Q: The target is an IrrE N-terminal-like domain-containing protein from Eubacteriales.

Its sequence: MTTVNILGTEYKVIREPFADADTDGYCDYTSREIRIRDDNVNEVGDFDELMRKQLRHEIIHAFLAESGLQANFEHYKQFGHEETIIDWIAIQFPKMIKAFQSVNAI

The starting minibinder: QKYPKYDFSAVDLVLAFGKMDPDDPEEREAFKKQLMEAMGLDDEEEADAFMDAFFEIFFEVFGGGDPEAFRRRFQ

Backbone model:
């Protein structure tokens, strides 16, 4: 079973076929699961690169959830004041890169 | 150490990214060199992947995943 550590919380990374051709992945922070499509039903030319980008996308969402910034969006319809967001990115970027590398998403 | 260390003073890198014109090749190249130096990268293809990651992170955090909101934020 593949897992990725998001700020101390382990998320399962599950690769599987998706019935919905319009969905390539999702992150469920309540069950701590990231699911990524593994079937190329849309005949994408570089499907591996598309799925690497999709996995990075879901990991970014997991970081927003685990850091508490998702709660700010739900209250203020934005993740925070611009200077706070710049600082958040600067602090989290090295951690996000390590998470991407741990599951070959980069 | 065996792995690259990341600098916690990455605020300057993030600010530089926010001011870069992504459609200007000279500005993109200048930022890519800054990123490579800051992260200890010497492979341009790896640097391009890290550039993509920067765009993706900014897009999600500032735009909420909405391209229209992101463009309005960064005009």
């Amino acid at each position: 079973m593949t897992t990725v550590n998001i700020l101390g919380t382990e998320y399962k990374v599950i690769r599987e076929p998706f019935a919905d051709a319009d969905t390539d992945g999702y992150c469920d922070y309540t069950s701590r699961e990231i699911r990524i499509r593994d079937d190329n039903v849309n005949e994408v030319g570089d499907f591996d690169e598309l799925m690497r980008k999709q996995l990075r996308h879901e990991i970014i969402h997991a970081f927003l959830a685990e850091s508490g910034l998702q709660a700010n969006f739900e209250h203020y319809k934005q993740f925070g004041h611009e200077e706070t967001i710049i600082d958040w990115i600067a602090i989290q970027f090295p951690k996000m890169i390590k998470a991407f590398q741990s599951v070959n998403a980069i | 150490q065996k792995y690259p260390k990341y600098d916690f003073s990455a605020v300057d890198l993030v600010l530089a990214f926010g001011k870069m014109d992504p459609d200007d090749p000279e500005e993109r190249e200048a930022f890519k060199k800054q990123l490579m130096e800051a992260m200890g990268l010497d492979d341009e293809e790896e640097a391009d992947a890290f550039m993509d990651a920067f765009f993706e992170i900014f897009f999600e955090v500032f735009g909420g995943g909405d391209p229209e909101a992101f463009r309005r934020r960064f005009q």

A: Every structure and binding outcome here is a computational prediction, not an experimental measurement.

Q: What does p.Ala53Ser do in the binder's third helix?

A: Predicted affinity is far lower. Ala53 rests against target Phe100, and a hydroxyl may be unwelcome at that nonpolar contact, though the variant cannot be placed reliably enough to tell.

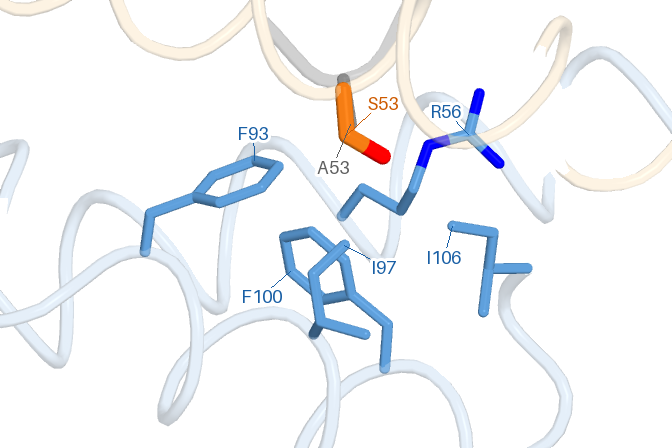
The p.Ala53Ser swap, old side chain gray and new orange, with target residues including Phe100 in blue. Throughout, dashed lines are the polar contacts of just the one model drawn; the discussion ignores those that don't recur across predictions.

Q: And p.Phe50Tyr, a turn earlier?

A: Predicted affinity is about the same, so the starting design remains the parent. Tyrosine keeps the contacts with target Ile97 and Ile106 and adds a hydrogen bond to Gln101. Elsewhere, binder Arg73 loses its salt bridge to target Glu82.

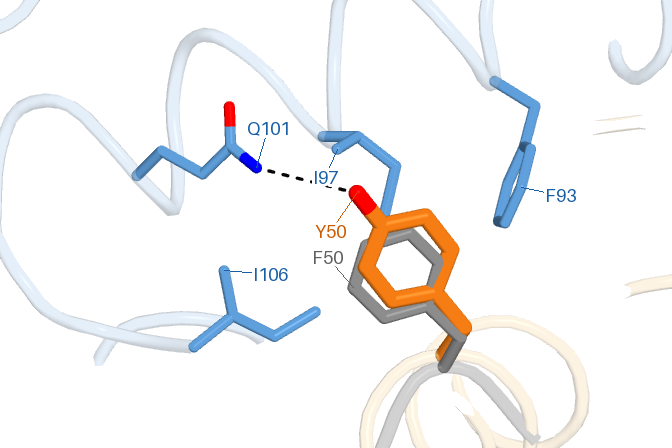
The p.Phe50Tyr swap beside target Ile97, Gln101 and Ile106.

Q: What about p.Phe50Leu + p.Ile57Phe + p.Glu60Phe, all in that helix?

A: Predicted affinity decreases sharply, and no reliable binding arrangement emerges. The parent's Ile57 nestles among target Ile60, Ile89, Phe93 and Met96, while its Glu60 hydrogen-bonds to target His57 and His61. The new rings may crowd this surface and cannot supply those bonds, but no single swap can be blamed.

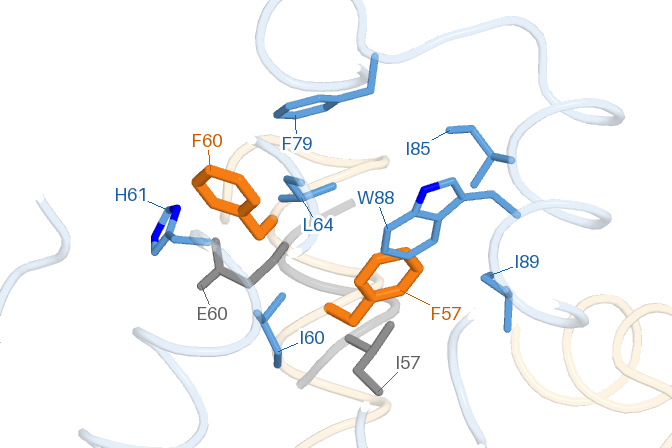
The p.Ile57Phe + p.Glu60Phe swaps near target Ile60, His61 and Ile89.

Q: How does p.Phe62Met fare?

A: There is little change in predicted affinity. From the third helix, methionine still touches target Glu82 and Ile85 but misses Ile89. Its long, flexible chain seems an adequate substitute for the ring.

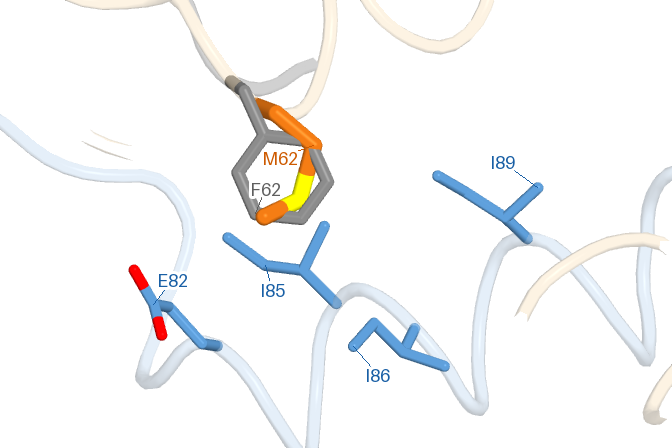
The p.Phe62Met swap with target Glu82, Ile85 and Ile89.

Q: And p.Ala49Leu, earlier in that helix?

A: Predicted affinity holds steady. Leucine meets only target Ile106, as alanine does. Binder Glu56 gains contact with target Lys53, and binder Asp52 is no longer near the like-charged target Glu49, without evident benefit.

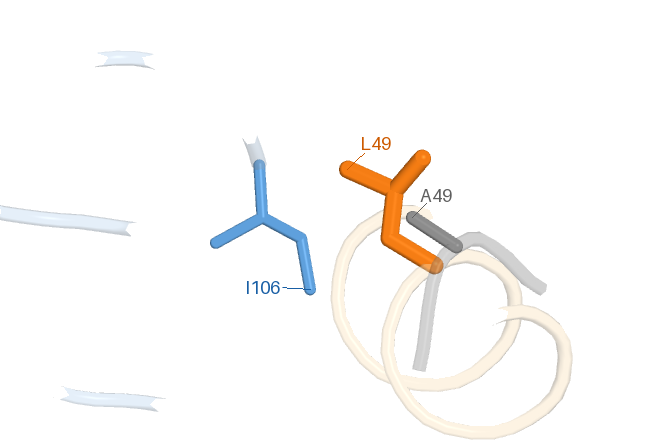
The p.Ala49Leu swap next to target Ile106.

Q: What happens with the charge reversal p.Glu60Lys?

A: Predicted affinity decreases. Lysine lies against target Ile60 and His61, but the hydrogen bonds to both histidines vanish, which plausibly explains the drop. Binder Arg73 also loses its salt bridge, while binder Val61 gains contact with target Phe79.

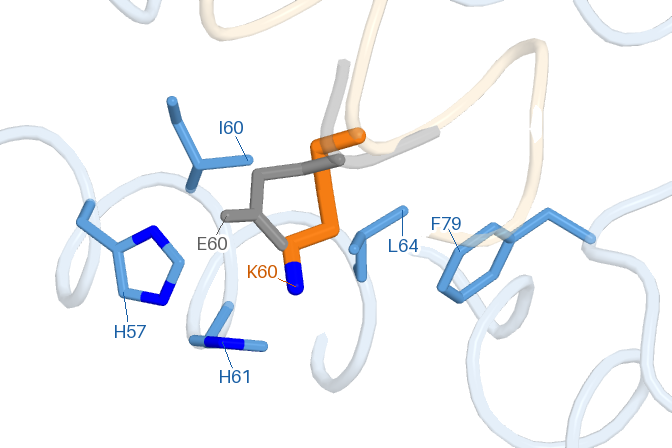
The p.Glu60Lys swap beside target His57, Ile60 and His61.

Q: How about p.Leu15Ala + p.Glu60Gln + p.Val61Tyr?

A: Predicted affinity is much lower, and the binder's placement becomes uncertain. In the parent, first-helix Leu15 touches target Ile86, and Val61 touches target Ile85 and Trp88. Trimming the leucine, enlarging the valine or neutralizing the glutamate could each contribute.

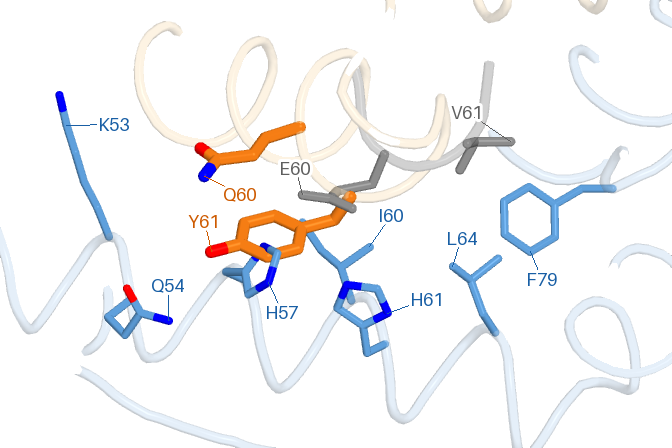
The p.Glu60Gln + p.Val61Tyr swaps, laid onto the parent's pose, near target His57, His61 and Leu64.

Q: What does p.Arg73Gln do in the fourth helix?

A: It leaves predicted affinity essentially unchanged. The salt bridge to target Glu82 goes, glutamine finds no lasting partner, and binder Ala10 loses contact with target Ala90.

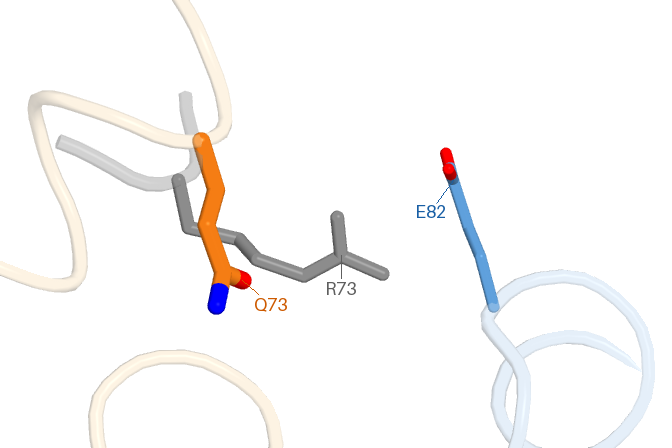
The p.Arg73Gln swap with target Glu82.

Q: And p.Phe50Met?

A: Predicted affinity stays level. Methionine reaches target Ile97 and Ile106 just as phenylalanine does, suggesting that this nonpolar patch does not require a ring.

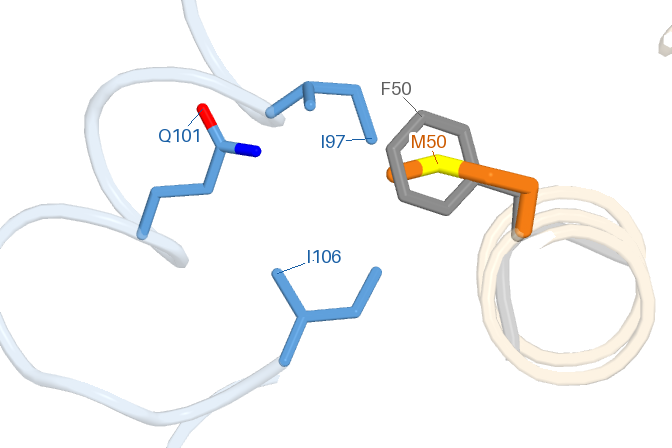
The p.Phe50Met swap near target Ile97, Gln101 and Ile106.

Q: What about p.Arg73Asn?

A: Again, predicted affinity hardly moves. Asparagine makes no stable target contact. With two neutral replacements tolerated, the salt bridge to target Glu82 looks dispensable.

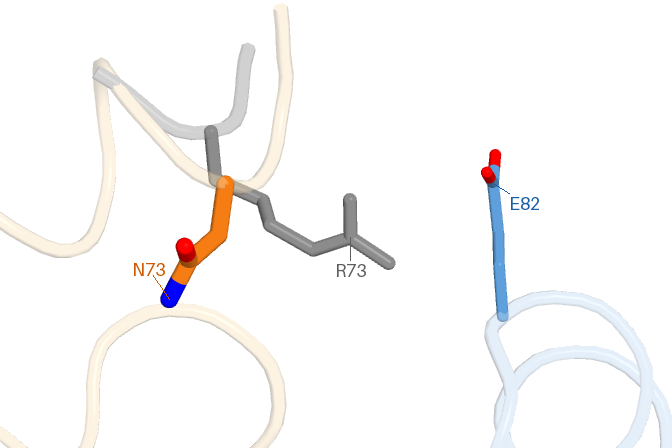
The p.Arg73Asn swap with target Glu82.

Q: How does p.Glu56Asp fare in the third helix?

A: Predicted affinity is similar to the parent's. The shorter acid keeps the salt bridge to target Arg56 and adds one to Lys53. Charge pairs compete with water, which may explain why the addition brings no clear gain.

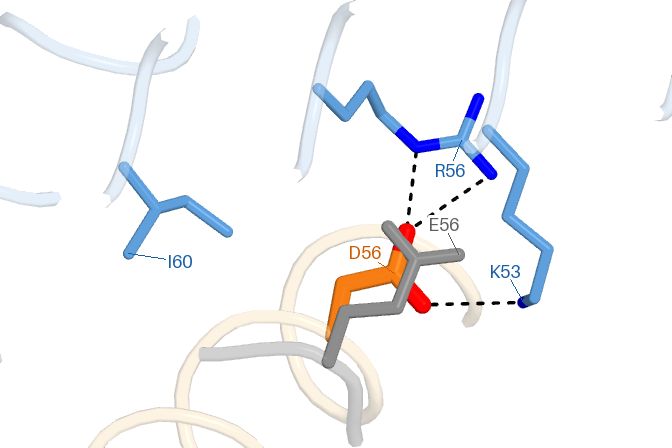
The p.Glu56Asp swap beside target Lys53 and Arg56.

Q: And p.Val11Arg, in the first helix?

A: Predicted affinity increases, and this variant becomes the parent. Valine touches target Ala90, whereas arginine lies along target Ile86 and forms salt bridges with Glu83 and Asp87. Its hydrocarbon stem and positive tip appear to suit this mix of nonpolar and acidic surface. Binder Arg73 loses its salt bridge here too.

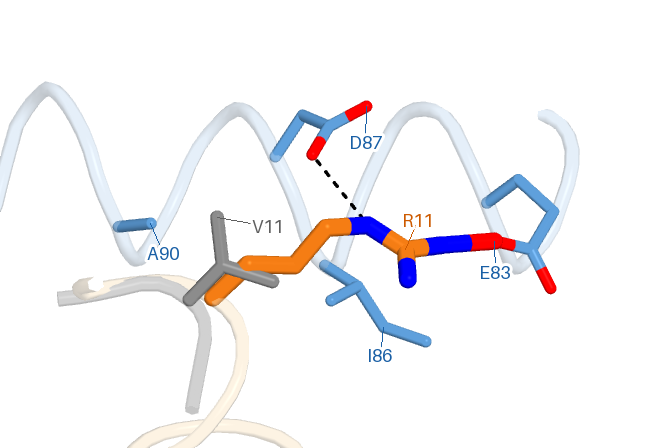
The p.Val11Arg swap with target Glu83, Ile86, Asp87 and Ala90.

Q: What comes of p.Met39Phe + p.Phe50Tyr + p.Phe74His?

A: Predicted affinity is higher, and all three swaps carry forward. In the second helix, Phe39 keeps methionine's contact with target Phe93 and adds Pro94. Tyr50 touches target Phe93, Ile97 and Ile106, as phenylalanine does in the parent. Fourth-helix His74 grazes target Glu82, where Phe74 has no lasting contact. Binder Ala53 also gains contact with target Phe93. Fuller packing there may help, but the swaps' contributions cannot be separated.

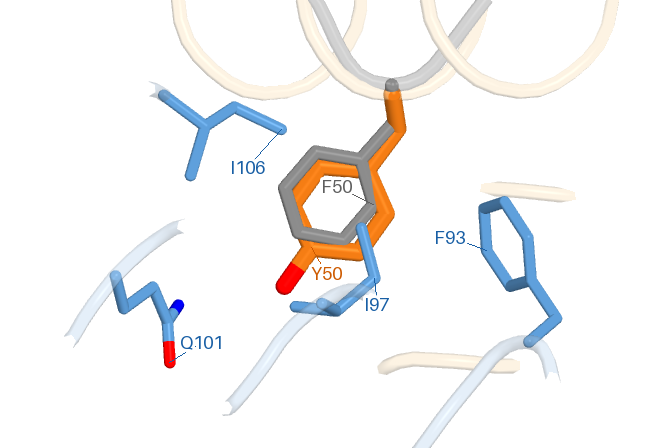
The p.Phe50Tyr swap among target Phe93, Ile97, Gln101 and Ile106.

Q: What does p.Phe62Leu do?

A: Predicted affinity is lower, so phenylalanine stays. Leucine retains target Ile85 but loses Glu82. Since methionine keeps both and is tolerated in the starting design, reach may matter more than aromaticity.

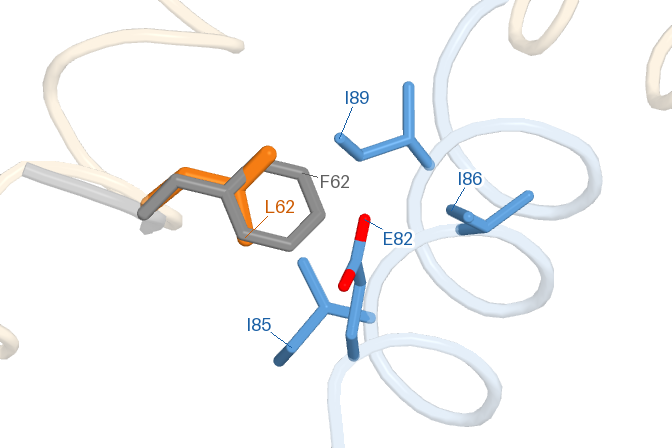
The p.Phe62Leu swap near target Glu82 and Ile85.

Q: And p.Lys33Gln, in the second helix?

A: No real change in predicted affinity follows. Neither side chain engages the target consistently, and the parent keeps lysine.

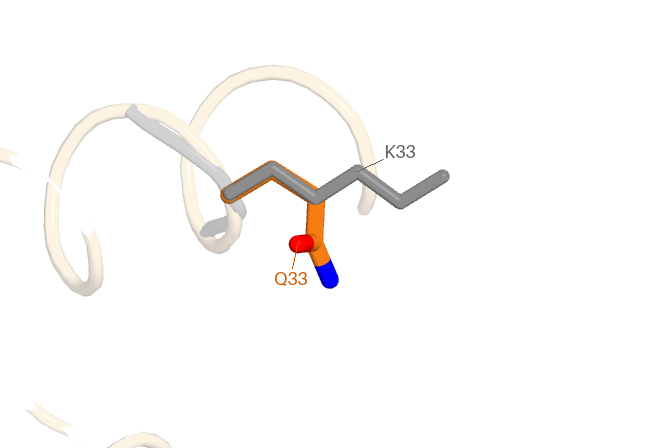
The p.Lys33Gln swap, with no target residue close enough to draw.

Q: How about p.Phe54Leu, in the third helix?

A: Predicted affinity increases, making this the new parent. Both side chains touch target Phe93. Binder Phe62 gains contact with target Ile86, while binder Ala10 and Ala53 lose target Ala90 and Phe93, respectively. These shifts do not clearly explain the gain.

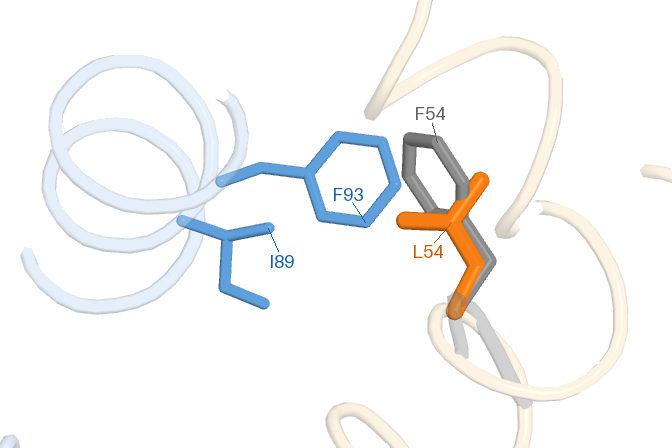
The p.Phe54Leu swap beside target Ile89 and Phe93.

Q: And p.Val61Ile?

A: Predicted affinity is about unchanged, so valine stays. Isoleucine keeps target Leu64 and Ile85 and adds Phe79, Trp88 and Ile89, while Tyr6, in a binder loop, loses target Ile91. Touching more residues need not improve a design.

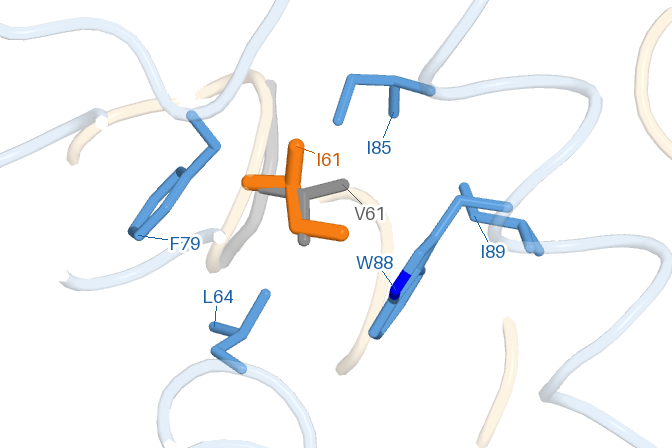
The p.Val61Ile swap among target Leu64, Phe79, Ile85, Trp88 and Ile89.

Q: Which design is best overall?

A: The one carrying p.Val11Arg + p.Met39Phe + p.Phe50Tyr + p.Phe54Leu + p.Phe74His. Its predicted affinity is far higher than the starting design's, and its interface is modelled with confidence.

Its sequence: QKYPKYDFSARDLVLAFGKMDPDDPEEREAFKKQLMEAFGLDDEEEADAYMDALFEIFFEVFGGGDPEAFRRRHQ

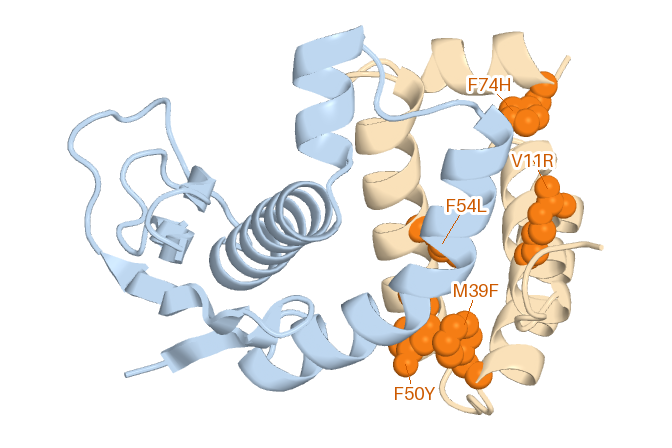
The final complex, target pale blue and binder pale orange, with side chains that differ from the start as orange spheres.

Q: What does this target want from a binder?

A: The predictions favor a largely nonpolar face on the binder's third helix: Ile57 at the center, Phe58 against target Ile89, and valine or isoleucine at 61. They prefer alanine to serine at 53 and leucine to phenylalanine at 54. Position 50 accepts phenylalanine, tyrosine or methionine, while 62 seems to need the reach of phenylalanine or methionine. Binder Val14, Leu15 and Phe39 extend this face.

Around it, they favor Arg11 facing target Glu83 and Asp87, and Glu60 beside the target's histidines. In the final model, binder Tyr6, Tyr50 and His74 also hydrogen-bond to target Asp87, Gln101 and Glu82, respectively, and binder Glu56 pairs with target Arg56.

The predictions argue against serine at binder position 53, lysine at 60, leucine at 62, and both combinations that remove Glu60 while putting a large ring at 57 or 61.